# Nanobody mutations against the glucose-specific EIIA component

The target is the PTS system glucose-specific EIIA component from Bacillota.

Target sequence: MFKKLFGKGEEAAKTIEIKAPISGRYIELSDIPDPVFAQEMMGKGFGIEPTEGTVVAPIDGEIVNVFPTKHAIGLKAANGLELLLHIGLETVAMNGEGFTTHVKAGDRVTTGDKLLEFDIELIKQKAASTISPVIITNSDVIDNFEVIQNGNLQKGATTVLKIDVN

Starting nanobody, numbered sequentially along its chain: QLQLVESGGGLVQAGGSLRLSCTASGSTYAMGWFRQGPGKEREFVASIMWETGSTYYADSVKGRFTISRDNAKNTLYLQMNSLKSEDTAVYYCAAVASLESPDLKIHWGKGTRVTVSS

The predicted pose of the binder on its target:
Amino acid sequence: MFKKLFGKGEEAAKTIEIKAPISGRYIELSDIPDPVFAQEMMGKGFGIEPTEGTVVAPIDGEIVNVFPTKHAIGLKAANGLELLLHIGLETVAMNGEGFTTHVKAGDRVTTGDKLLEFDIELIKQKAASTISPVIITNSDVIDNFEVIQNGNLQKGATTVLKIDVN
Amino acid sequence: QLQLVESGGGLVQAGGSLRLSCTASGSTYAMGWFRQGPGKEREFVASIMWETGSTYYADSVKGRFTISRDNAKNTLYLQMNSLKSEDTAVYYCAAVASLESPDLKIHWGKGTRVTVSS
Repeated sequence: MFKKLFGKGEEAAKTIEIKAPISGRYIELSDIPDPVFAQEMMGKGFGIEPTEGTVVAPIDGEIVNVFPTKHAIGLKAANGLELLLHIGLETVAMNGEGFTTHVKAGDRVTTGDKLLEFDIELIKQKAASTISPVIITNSDVIDNFEVIQNGNLQKGATTVLKIDVN
Repeated sequence: QLQLVESGGGLVQAGGSLRLSCTASGSTYAMGWFRQGPGKEREFVASIMWETGSTYYADSVKGRFTISRDNAKNTLYLQMNSLKSEDTAVYYCAAVASLESPDLKIHWGKGTRVTVSS
């Protein structure tokens, strides 16, 4: 019975659940070992220490950008949330090595759709960390930010956040 | 190297207003303001995503401070209204130059002092 939940009207969800985009261990934002993310300059969010190298859509929405070095993807939810999925830390220096994308800007996605694959072991060898920030880059629209699950996460299945927007 | 030059600090009465400016020497992905009060750790104030204009505020300043930017001038602003004595601090401009840079870090300005007198 979920036809067109977000197609039209003011009743399009003010609340959205963010599923884990990567299987792994939940990391508090302030514990991410990179001040760019941990000091909230990029917005509210969390991190994931991955156990496998597949990234899936955490929400229904549209791909806004796939970075040229493939280490990060921007996407926008139907309720207006803008997310940055940043794989690993200092992974831009890998110049796309170990990353395979399955989407491009403009693609519509449904929660659980495969977005990107990455080589965990290569990141451990060549970058600073596998910990992968998930950031709401327009965090000012957040009316309520609730962490639902903060332990072991299963991509596409575990609800990590429940966000109400203005 | 990315350089950040702040201006606009000064002495103001409680309830008053100030506008801070920060000009960046090059492209940025995000810019923001942090502050450090006497005897306190530096804390986040507000940020803006440069391309989209999306903003984010610390709870202590939300509704009183407005962050904005002028893309053409590479200039960040902070409009501070309804100032309180607790807002007394050195305000630092901060920037992230690019997520595509191998040296991802926060670049800092030298700071501009704001003193709110009661």

All structures and binding effects here are predicted from computer-modelled interfaces, not measured.

## Round 1: Tyr56Phe

Relative to the starting nanobody, would Tyr56Phe be expected to raise or lower binding?

Result: Lower it, most likely. Binder Tyr56 hydrogen-bonds to target Glu40 and rests against Glu40, Gly43, Lys44 and Ser139. Phenylalanine lacks the hydroxyl and loses that bond, a likely cause of the drop. Its ring meets target Met42, Gly43 and Ser139.

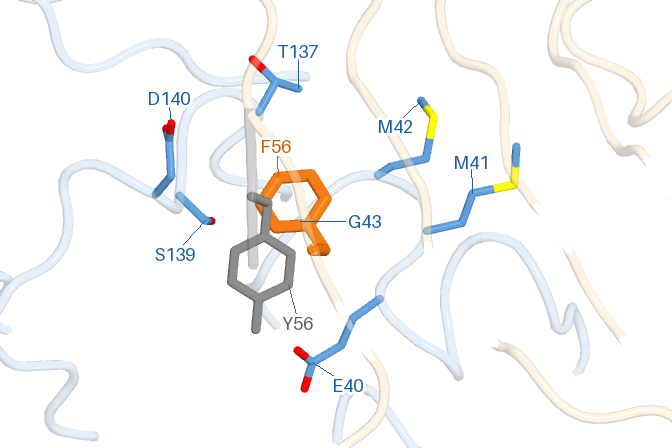
Tyr56Phe, with the old side chain gray, the new one orange, and target residues including Glu40, Met42, Gly43 and Ser139 blue. Here and below, any dashes link polar atoms that lie close in one sampled model; the text counts only contacts that most of the models share.

## Round 2: Met49Leu

Could you say whether Met49Leu is a favourable change for binding?

Result: No, it is predicted to be unfavourable. Binder Met49 touches target Met42 and Thr137, whereas leucine reaches only Thr137. The longer, more flexible methionine seems better able to span them.

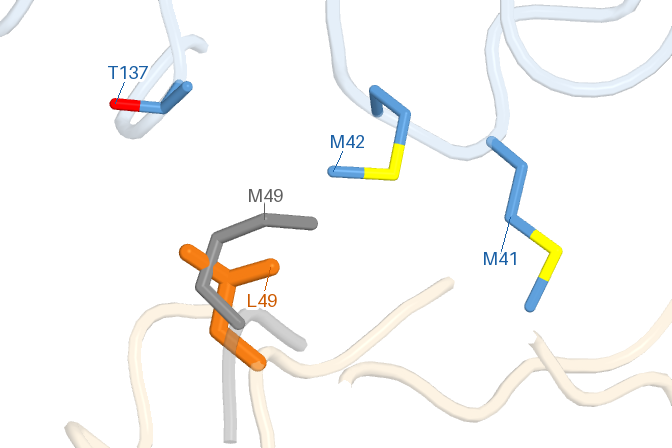
Met49Leu beside target Met41, Met42 and Thr137.

## Round 3: Tyr56Glu

In which direction does binding move with Tyr56Glu?

Result: Sharply downward, by prediction. This variant cannot be placed reliably on the target, so its contacts are unknown. Plausibly, it suffers both from losing the ring that lies along target Gly43 and Lys44 and from bringing a negative charge toward Glu40.

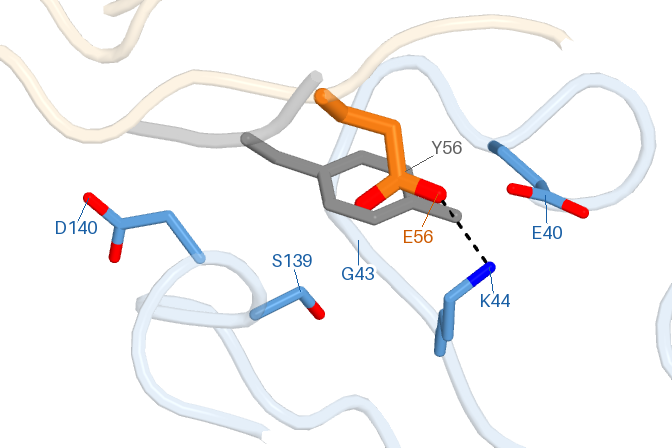
Tyr56Glu with target Glu40, Gly43, Lys44, Ser139 and Asp140.

## Round 4: Ala94Phe

Is the Ala94Phe variant a gain or a loss for binding?

Result: Seemingly a loss, as modelled. Both side chains contact target Met41. With phenylalanine, binder Trp108 also meets that methionine, while binder Ser47 stops packing against it. The bulky ring may reshape a pocket that already suits Met41.

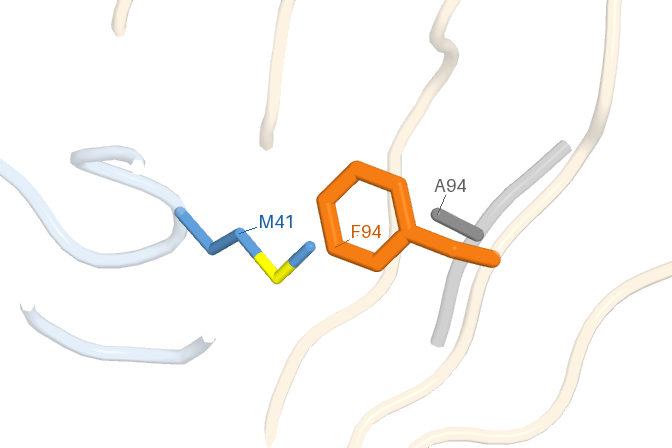
Ala94Phe next to target Met41.

## Round 5: Glu100Val

Would Glu100Val be expected to strengthen or weaken binding?

Result: Weaken it, most likely. Binder Glu100 lies against target Pro68, while valine contacts target Val92 instead. The longer side chain may fit the Pro68 loop better, and the new hydrophobic pairing apparently does not compensate.

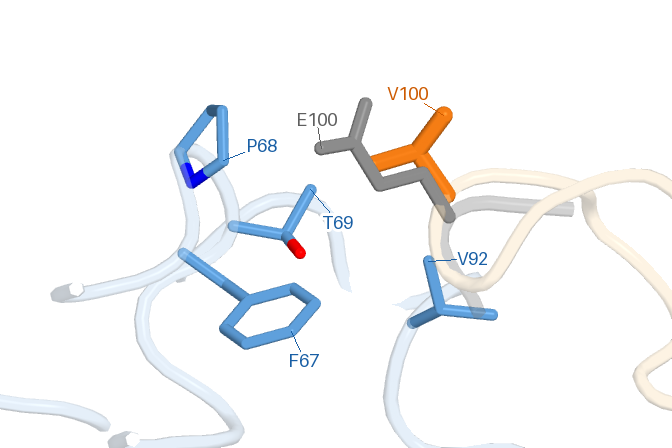
Glu100Val with target Phe67, Pro68, Thr69 and Val92.

## Round 6: Leu99Asp

Is Leu99Asp a favourable change for binding the target?

Result: It is predicted to be neutral, and leucine stays. Binder Leu99 nestles against target Met42, Phe67 and Leu84, and its backbone hydrogen-bonds to His71. Aspartate keeps only the Phe67 contact. A new backbone hydrogen bond from binder Tyr57 to target Asp140 may offset some of the loss.

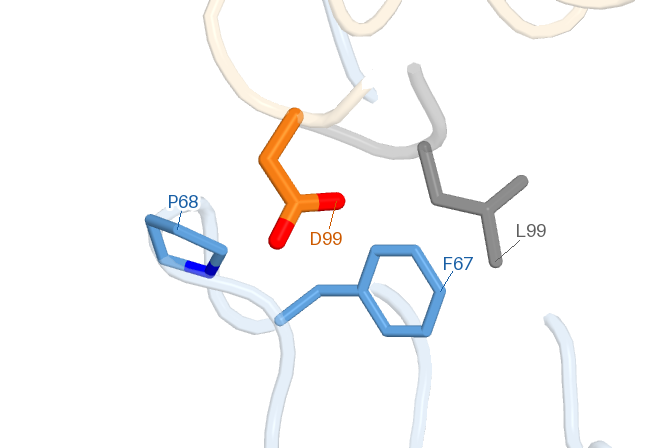
Leu99Asp near target Phe67 and Pro68, with the old binder laid onto the new pose.

## Round 7: Ser54Gly

Which way does binding move with Ser54Gly?

Result: Upward, by prediction, and Ser54Gly enters the working design. Binder Ser54 hydrogen-bonds to target Glu82 and sits against Asn138, while glycine only grazes Thr137 and Asn138. These contacts do not explain the gain. Glycine's backbone freedom might help neighbouring residues settle against the target.

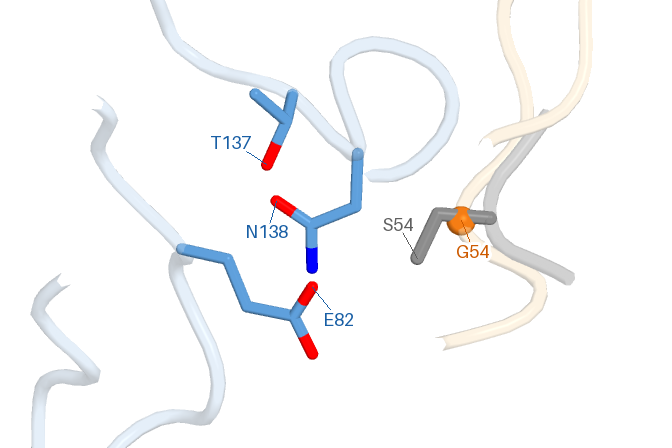
Ser54Gly beside target Glu82, Thr137 and Asn138.

## Round 8: Lys105Glu

Would you call the Lys105Glu variant a gain or a loss?

Result: Seemingly a wash for predicted binding, so the working design keeps lysine. Either residue merely brushes target Val36, which may be why this charge reversal matters little.

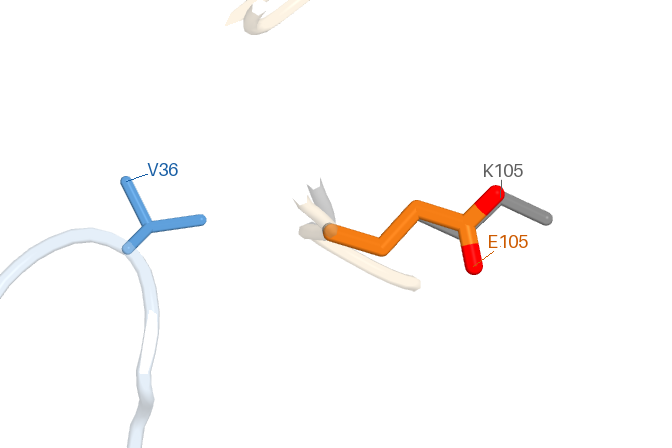
Lys105Glu near target Val36.

## Round 9: Leu99Asn

Relative to the working design, would Leu99Asn be expected to raise or lower binding?

Result: Lower it, most likely. Asparagine gives up leucine's hydrophobic contacts and finds no lasting partner on the target. Binder Glu100 also loses target Phe67, although binder Leu104 gains target His86. Since aspartate retains Phe67 and is tolerated, losing touch with that ring may matter more than polarity itself.

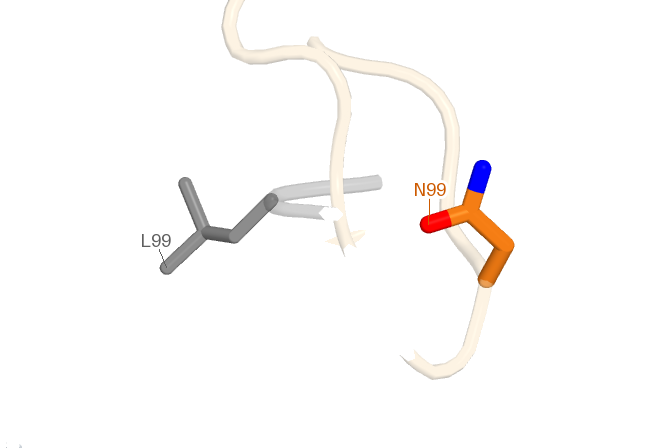
Leu99Asn, with the old binder laid onto the new pose and no target residue close enough to draw.

## Round 10: Ala94Asp

Could you say whether Ala94Asp favours binding?

Result: No, it is predicted to be strongly unfavourable. Aspartate still touches target Met41, as alanine does, but burying a charge beside that nonpolar side chain is probably costly. Binder Leu104 also loses its contact with target Phe37.

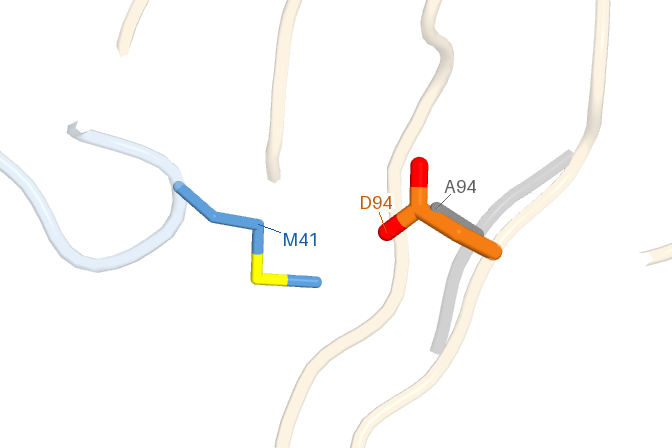
Ala94Asp next to target Met41.

## Round 11: Lys105Asp

In which direction does Lys105Asp move binding?

Result: Downward, as computed. Aspartate, like lysine and glutamate, only skims target Val36, so neither direct contact nor charge alone explains the drop. The effect may be indirect, since the adjacent binder Leu104 no longer rests on target Phe37.

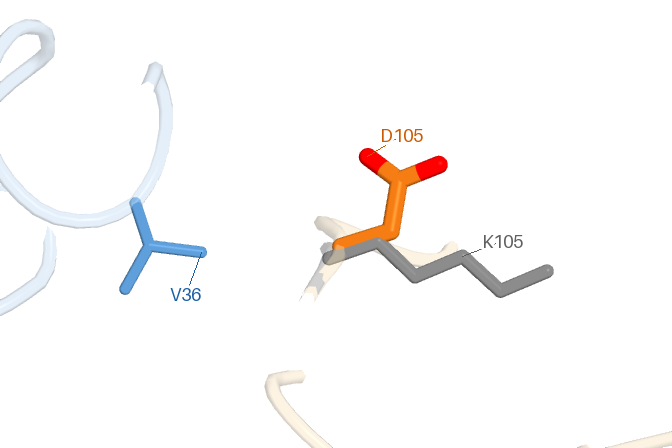
Lys105Asp near target Val36.

## Round 12: Ala30Gly

Does Ala30Gly amount to a gain or a loss for binding?

Result: Seemingly a loss, by prediction. Binder Ala30 lightly touches target Met41 and Met42, glycine grazes only Met41, and binder Leu104 parts from target Phe37. Alanine's methyl group may help hold the surrounding binding surface in shape.

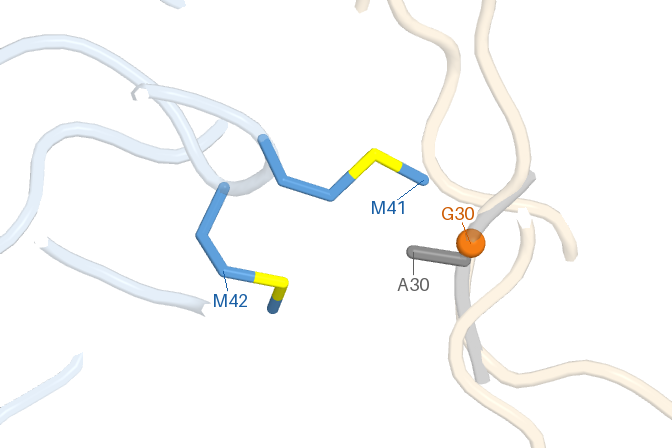
Ala30Gly with target Met41 and Met42.

## Round 13: Tyr56Phe

With Gly54 in the working design, would Tyr56Phe be expected to raise or lower binding?

Result: Lower it, most likely. This time phenylalanine preserves tyrosine's packing against target Glu40, Gly43, Lys44 and Ser139, which points more directly to the missing hydrogen bond with Glu40. However, target Asp140 also loses its hydrogen bond with binder Thr55 and its salt bridge with binder Lys62, and these losses may contribute.

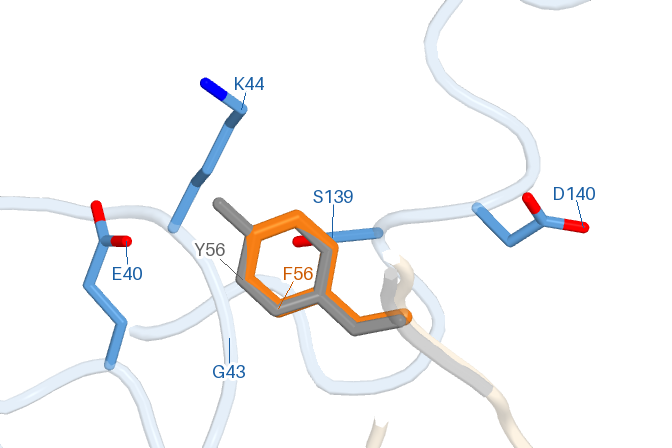
Tyr56Phe with target Glu40, Gly43, Lys44, Ser139 and Asp140.

## Round 14: Thr55Leu

Is Thr55Leu a favourable change for binding?

Result: Yes, it is predicted to be favourable, and it joins Ser54Gly in the working design. Binder Thr55 pairs backbone to backbone with target Asp140 and makes a further hydrogen bond to it. Leucine trades that further bond for packing and extends the backbone pairing to target Ser139. Binder Ile106 also gains contact with target Met41. The extended pairing and added packing plausibly account for the gain.

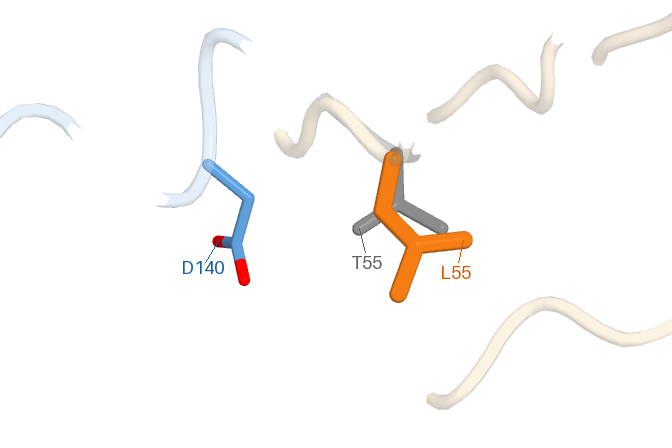
Thr55Leu beside target Asp140.

## Round 15: Asp103Lys

Which way does binding go with Asp103Lys?

Result: Upward, as modelled, and the mutation is kept. Binder Asp103 has no consistent contact with the target, whereas lysine reaches target Glu90. A long, positive side chain probably suits this acidic neighbour better than a short, negative one, although the modelled contact is packing rather than a salt bridge.

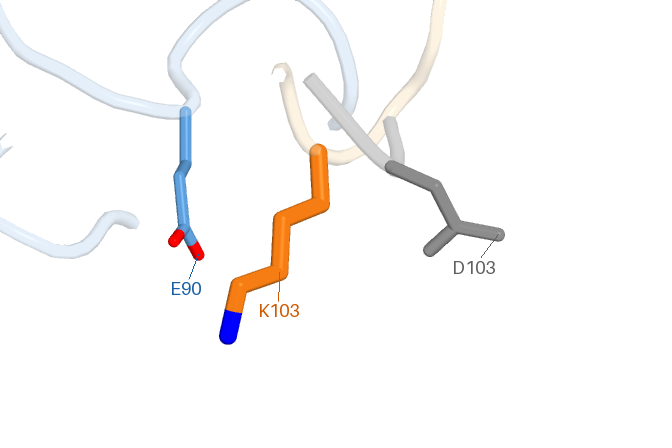
Asp103Lys beside target Glu90.

## Which design ranks highest?

The best design carries Ser54Gly/Thr55Leu/Asp103Lys. Its predicted binding is far better than the starting nanobody's, and its interface is modelled with confidence.

Final sequence: QLQLVESGGGLVQAGGSLRLSCTASGSTYAMGWFRQGPGKEREFVASIMWETGGLYYADSVKGRFTISRDNAKNTLYLQMNSLKSEDTAVYYCAAVASLESPKLKIHWGKGTRVTVSS

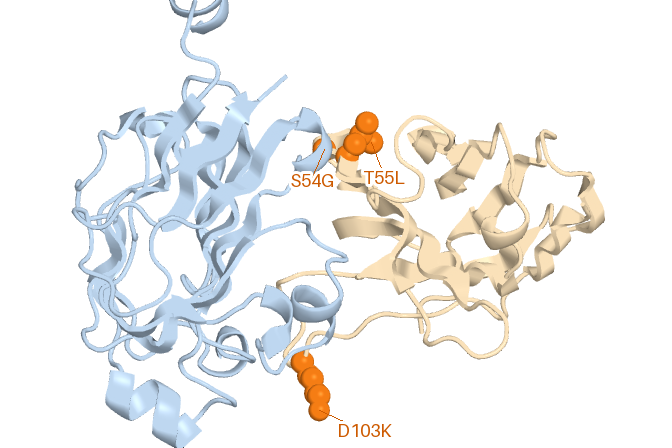
The final complex, with the target pale blue, the binder pale orange and the side chains that differ from the start as orange spheres.

## What does this target want from a binder?

The predictions favour a mostly nonpolar pocket around target Met41, formed by binder Phe34, Phe44, Ala94, Val96 and Ile106, with binder Ser47 hydrogen-bonding to the methionine's backbone. Position 94 does best small and uncharged. Near target Met42, methionine is preferred to leucine at binder position 49, and alanine to glycine at 30.

Along target Glu40, Ser139 and Asp140, they favour binder Tyr56 with both its ring and its hydroxyl, preceded by a flexible Gly54 and a backbone-paired Leu55. Binder lysines complement the target's acids, Lys62 at Asp140 and Lys103 at Glu90. Contact with target Phe67 and Pro68 through binder positions 99 and 100, and with target Phe37 through binder Leu104, also appears worth preserving.

The predictions argue most strongly against acidic replacements at binder positions 56 and 94. They also disfavour phenylalanine at either site, asparagine at 99, valine at 100 and aspartate at 105.